Q: How does a nanobody grip a patch of beta sheet crowded with charged side chains, with few hydrophobic ones to hold? The target is a fluoroacetyl-CoA-specific thioesterase-like domain-containing protein from Eubacteriales.

Target sequence: MLETGIRGEAKEVVSESNSAQAMKSGELKVYATPSMIALMEQAAYKSVAAELEEGKGTVGTLMNVSHISATPLGMEVTAKSELVEIDRKRLVFKVEAFDERGRIGEGTHERFMIDNEKFQEKANNK

Starting nanobody, numbered sequentially rather than by an antibody scheme: EVQLVESGGGTVQPGGSLRLSCEVSGTDFSKASAGWDRQAPGKQRELVATIGSFGFTVYADSVKGRFAISRDKDKNTVYLEMNNLKPEDTAVYYCDVLYVPRGSFEGERSWGQGTQVTVSS

A: The structures and binding changes here are all computed, not measured. At the start, CDR2 lies across the strands bearing target Lys80, Glu96 and Phe98, and CDR3 reaches target Ile68. The binder's framework Asp37 and Leu47 meet target Arg101, while CDR1 touches target Arg103.

Q: What does Leu98Asn in CDR3 do?

A: It ranks higher and becomes the working design. Both leucine and asparagine only graze target Arg103, so the contacts don't explain the gain. A polar amide may simply suit this charged neighborhood better.

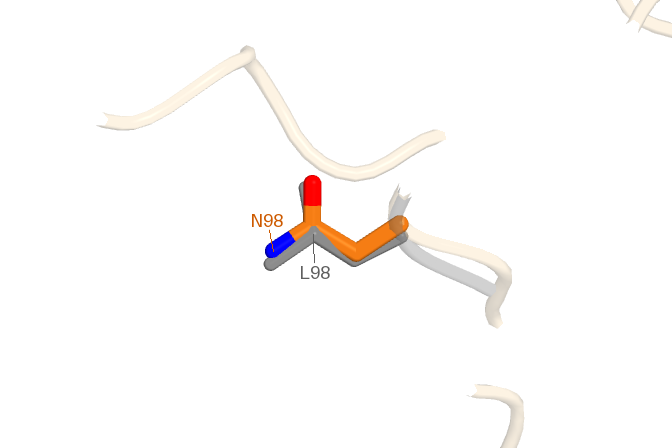
Leu98Asn, with the old side chain gray and the new one orange; target residues, blue in close-ups, are too distant to appear here. Dashes in these pictures mark polar contacts in a single prediction; the text follows the consensus of the predictions, so the two can differ.

Q: And Lys31Asp + Phe54Leu + Phe56Leu, in CDR1 and CDR2?

A: Predicted binding is reduced, and the changes are dropped. Binder residue 31 keeps its backbone hydrogen bond to target Arg103. Both leucines pack against the sheet and add backbone hydrogen bonds, but residue 56 loses target Arg7 and Glu82, and CDR3 contacts shift. Flat rings may cover this surface better, though no single change can be blamed.

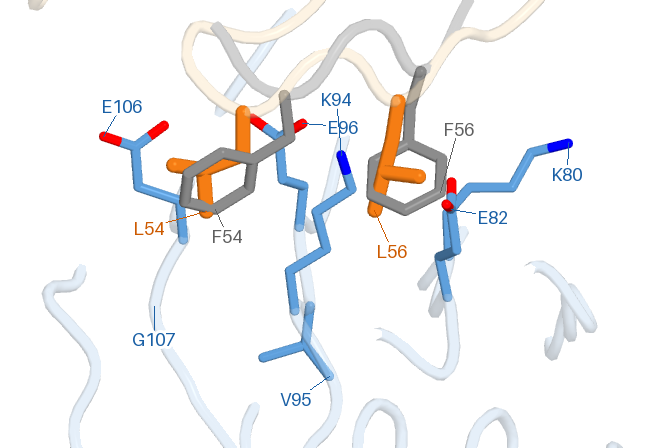
Phe54Leu and Phe56Leu near target Lys80, Glu82, Lys94 and Glu96.

Q: How about Glu106Phe + Gly107Ala + Arg109Val in CDR3?

A: This design is predicted to bind more tightly, and all three changes carry forward. The backbone pairing with target Ile68 moves from binder residue 106 to Ala107, which also packs against it, while Phe106 only brushes it. Val109 gives up arginine's hydrogen bond to the backbone of target Arg101. Binder Asn98 now hydrogen-bonds to target Arg103, while binder Ser53 loses its bond there and Phe105 loses its packing. The loop seems to reseat, and the credit belongs to the set.

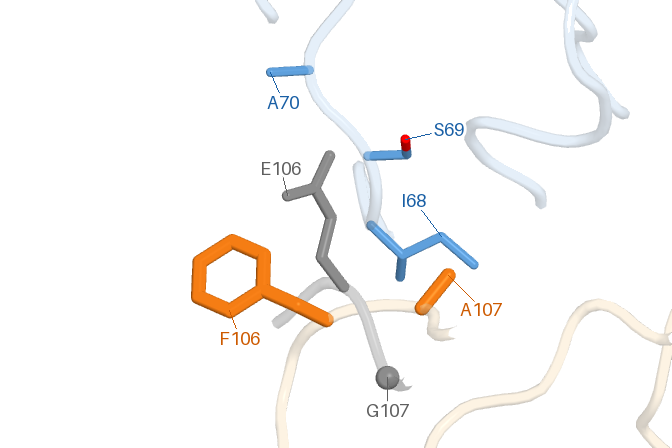
Glu106Phe and Gly107Ala beside target Ile68, Ser69 and Ala70.

Q: What comes of Asn98Gln + Ala107Gly + Val109Arg?

A: Predicted binding is essentially unchanged, so the working design stays. Gln98 still hydrogen-bonds to target Arg103, Gly107 keeps the backbone pairing with target Ile68 without the packing, and Arg109 regains the backbone of target Arg101. Losses and gains may cancel.

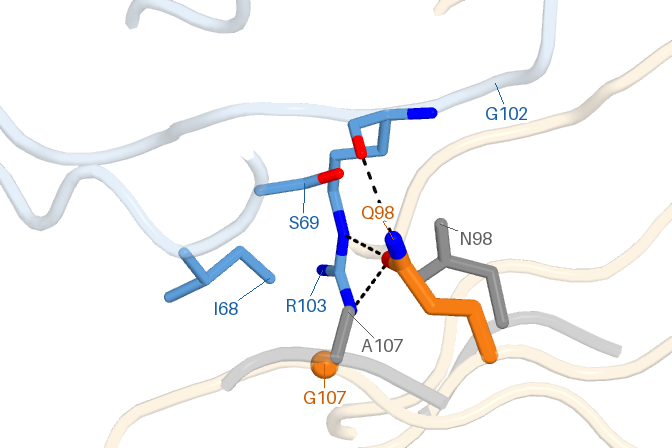
Asn98Gln and Ala107Gly with target Ile68, Ser69, Gly102 and Arg103.

Q: And Ser33Asn + Gly52Leu + Thr57Ile, in CDR1 and CDR2?

A: It ranks far lower and is discarded. In the working design, Ser33 rests against target Arg103, Gly52 skims target Glu96 and Phe98, and the Thr57 backbone bonds to target Lys80. The variant cannot be placed reliably, so crowding by the larger residues is only a guess.

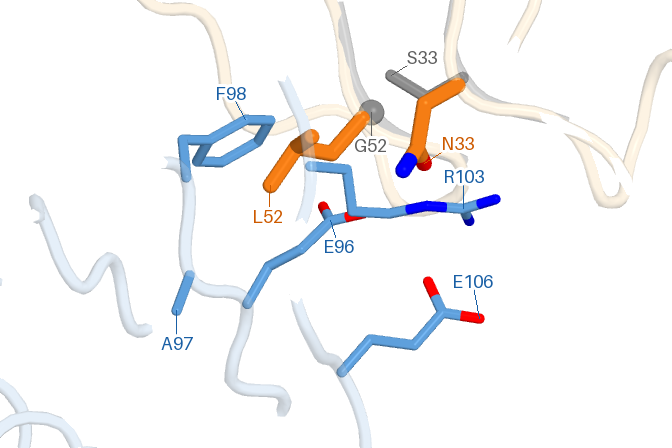
Ser33Asn and Gly52Leu, overlaid on the earlier pose, near target Glu96, Phe98 and Arg103.

Q: What does Ser53Arg in CDR2 do?

A: Predicted binding is improved, and Arg53 joins the working design. Serine hydrogen-bonds to target Glu106; arginine packs against it and forms a salt bridge, keeping the backbone bond to target Glu96. Binder Phe54 sheds some packing but gains its own backbone bond to that Glu96. Pairing a long, positive side chain with the carboxylate is the likely benefit.

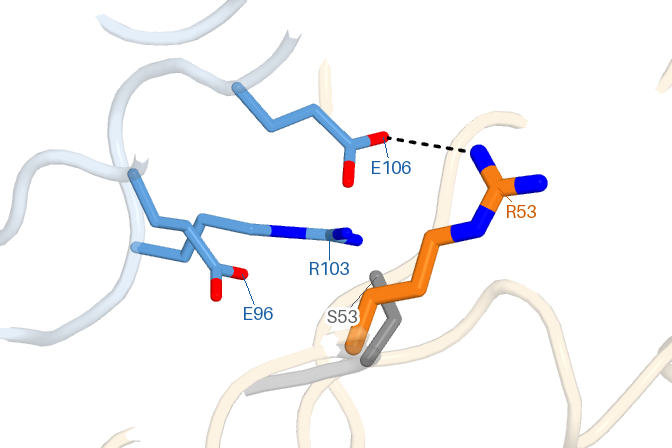
Ser53Arg with target Glu96, Arg103 and Glu106.

Q: How does Ser33Ala in CDR1 fare?

A: It ranks about the same and is not kept. Either small residue sits against target Arg103, suggesting that the hydroxyl contributes little.

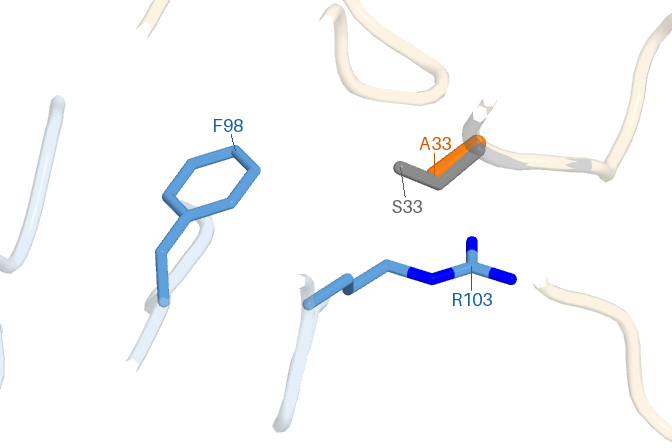
Ser33Ala beside target Phe98 and Arg103.

Q: And Phe105Arg in CDR3?

A: Predicted binding holds steady, and Phe105 stays. Phenylalanine only grazes target Ile68, and arginine does little more, brushing target His67 too. That marginal contact may explain why such different chemistries are tolerated.

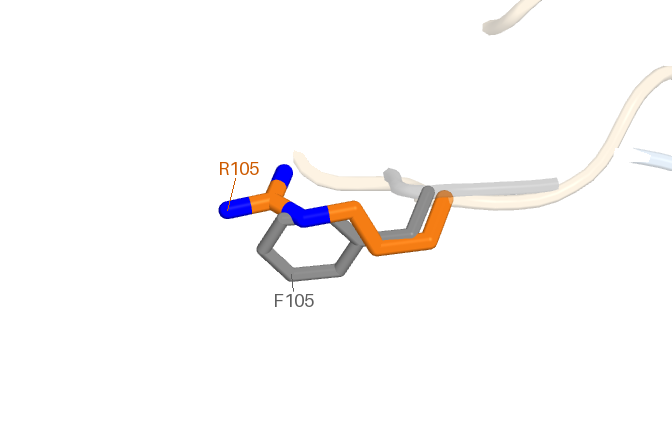
Phe105Arg, with no target residue near enough to draw.

Q: What about Gly52Lys + Phe54Trp + Phe56Asp in CDR2?

A: It is predicted to bind far more weakly and is set aside. Before the changes, Gly52 skims the sheet, Phe54 lies on target Lys94 and Glu96, and Phe56 covers a patch including target Glu82 and Glu96. No dependable complex emerges afterward. Aspartate could repel those glutamates, and extra bulk at binder positions 52 or 54 could also interfere.

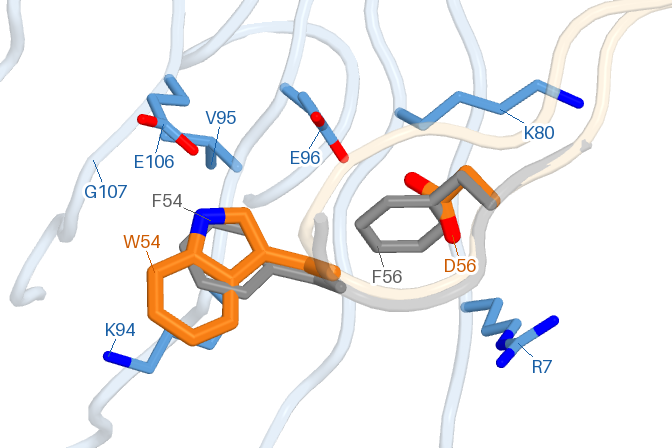
Phe54Trp and Phe56Asp, overlaid on the earlier pose, near target Arg7, Lys80, Lys94 and Glu96.

Q: What happens with Gly52Ile alone?

A: Predicted binding is sharply reduced, so glycine stays. Glycine hardly contacts target Glu96 and Phe98, yet isoleucine leaves the binder without a credible placement. Having no side chain may let CDR2 lie close to the sheet, or permit a backbone shape that other residues resist.

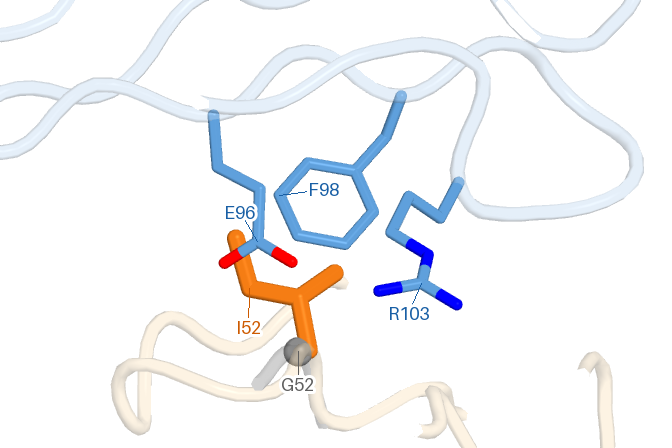
Gly52Ile, overlaid on the earlier pose, with target Glu96, Phe98 and Arg103.

Q: And Ser104Gly in CDR3?

A: It ranks level with the working design, which keeps serine. Neither residue makes lasting contact with the target, and any added flexibility brings no evident benefit.

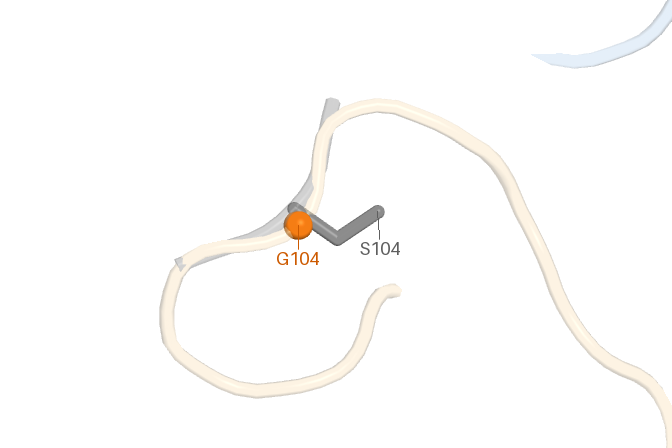
Ser104Gly, with no target residue within drawing range.

Q: How about Thr50Asn + Gly55Asp + Asn98Asp, in CDR2 and CDR3?

A: This one ranks lower and is not adopted. Asp98 forms a salt bridge with target Arg103 but loses asparagine's hydrogen bond to that residue's backbone, plausibly because a carboxylate cannot donate one. Asn50 loosens threonine's packing against target Phe98. Binder residue 55 goes from grazing target Arg7 to grazing target Glu96, a like charge for aspartate. Any of these could outweigh the new salt bridge.

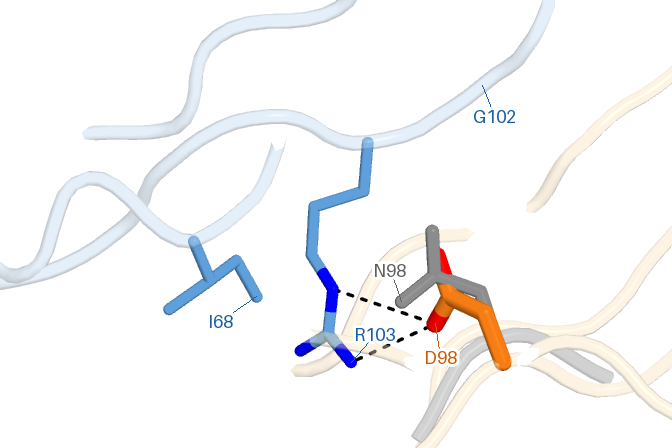
Asn98Asp near target Ile68, Gly102 and Arg103.

Q: What does Phe56Tyr in CDR2 do?

A: It is predicted to bind much more weakly, and phenylalanine stays. The original ring nestles among target Arg7, Lys80, Ser81, Glu82, Glu96 and Phe98. The tyrosine variant's placement is too uncertain to read contacts from, but its hydroxyl may lack room or a hydrogen-bonding partner.

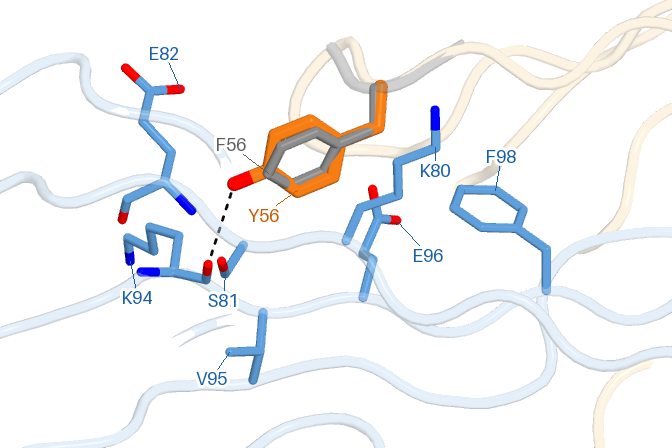
Phe56Tyr with target Lys80, Glu82, Glu96 and Phe98.

Q: And Phe56Val?

A: It also ranks far lower and is dropped. No trustworthy complex is predicted, and short, branched valine probably cannot span the patch the ring covers. Taken with the tyrosine and leucine designs, this suggests that shape matters here as well as hydrophobicity.

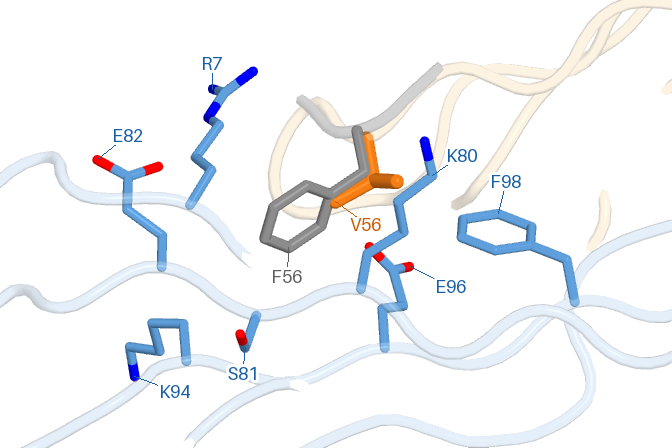
Phe56Val, overlaid on the earlier pose, among target Arg7, Lys80, Glu82, Glu96 and Phe98.

Q: What comes of Gly52Lys + Gly55Glu + Asn98Tyr?

A: Predicted binding is greatly reduced, and the working design stands. Two CDR2 glycines that skim the target acquire long, charged side chains, and the amide that bonds to target Arg103 is gone. The new contacts cannot be established. Losing Gly52 might suffice, but this design doesn't isolate it.

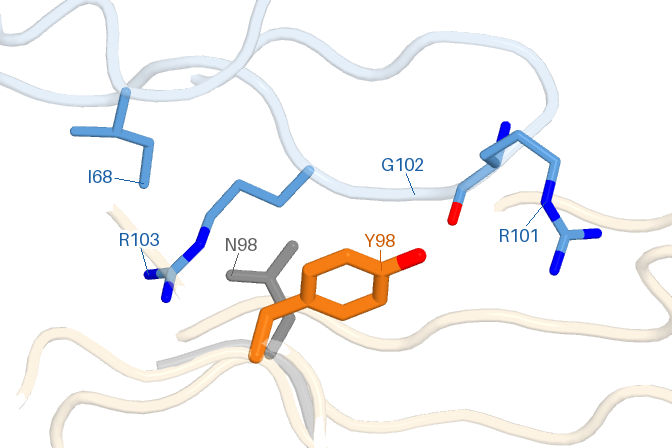
Asn98Tyr, overlaid on the earlier pose, near target Ile68, Arg101 and Arg103.

Q: How does Gly52Glu fare?

A: It ranks far lower and is rejected. Glutamate would put a negative charge near target Glu96, where glycine makes only a light touch, though the variant has no reliable placement. Since designs with hydrophobic or positive residues here fall too, size or backbone shape is a likelier cause than charge.

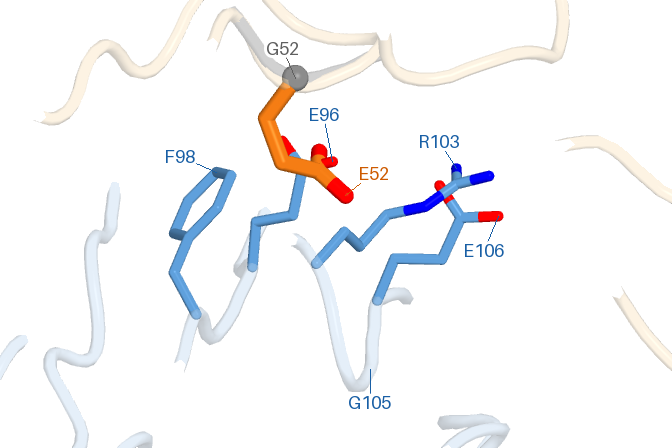
Gly52Glu, overlaid on the earlier pose, with target Glu96, Phe98, Arg103 and Glu106.

Q: Which design is best overall?

A: The one carrying Ser53Arg + Leu98Asn + Glu106Phe + Gly107Ala + Arg109Val. It ranks far above the start, and its interface is confidently predicted.

Its sequence: EVQLVESGGGTVQPGGSLRLSCEVSGTDFSKASAGWDRQAPGKQRELVATIGRFGFTVYADSVKGRFAISRDKDKNTVYLEMNNLKPEDTAVYYCDVNYVPRGSFFAEVSWGQGTQVTVSS

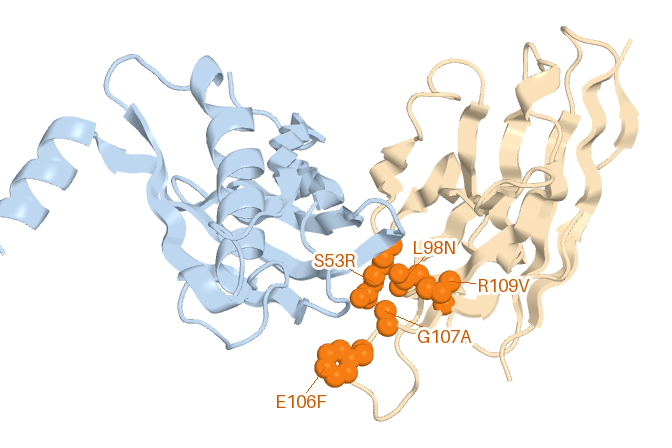
The whole final complex, with the target pale blue, the binder pale orange and the side chains that differ from the start as orange spheres.

Q: So what does this target want from a binder?

A: The predictions favor a CDR2 lying close against the sheet: glycine at 52, arginine at 53 to pair with target Glu106, and phenylalanine at 56. Binder Phe54, Thr50 and Val58 add packing, while Asp37 and Leu47 hold target Arg101, though none of these is varied alone. In CDR3, they favor a neutral amide at 98 to hydrogen-bond with target Arg103, and a small residue at 107 whose backbone pairs with target Ile68. Binder positions 33, 104 and 105 each tolerate the one alternative tried.

They argue most strongly against bulk at binder position 52 and against replacing Phe56, even with tyrosine. Acidic residues at binder positions 55 and 98 also look unfavorable, though that evidence comes only from combined changes.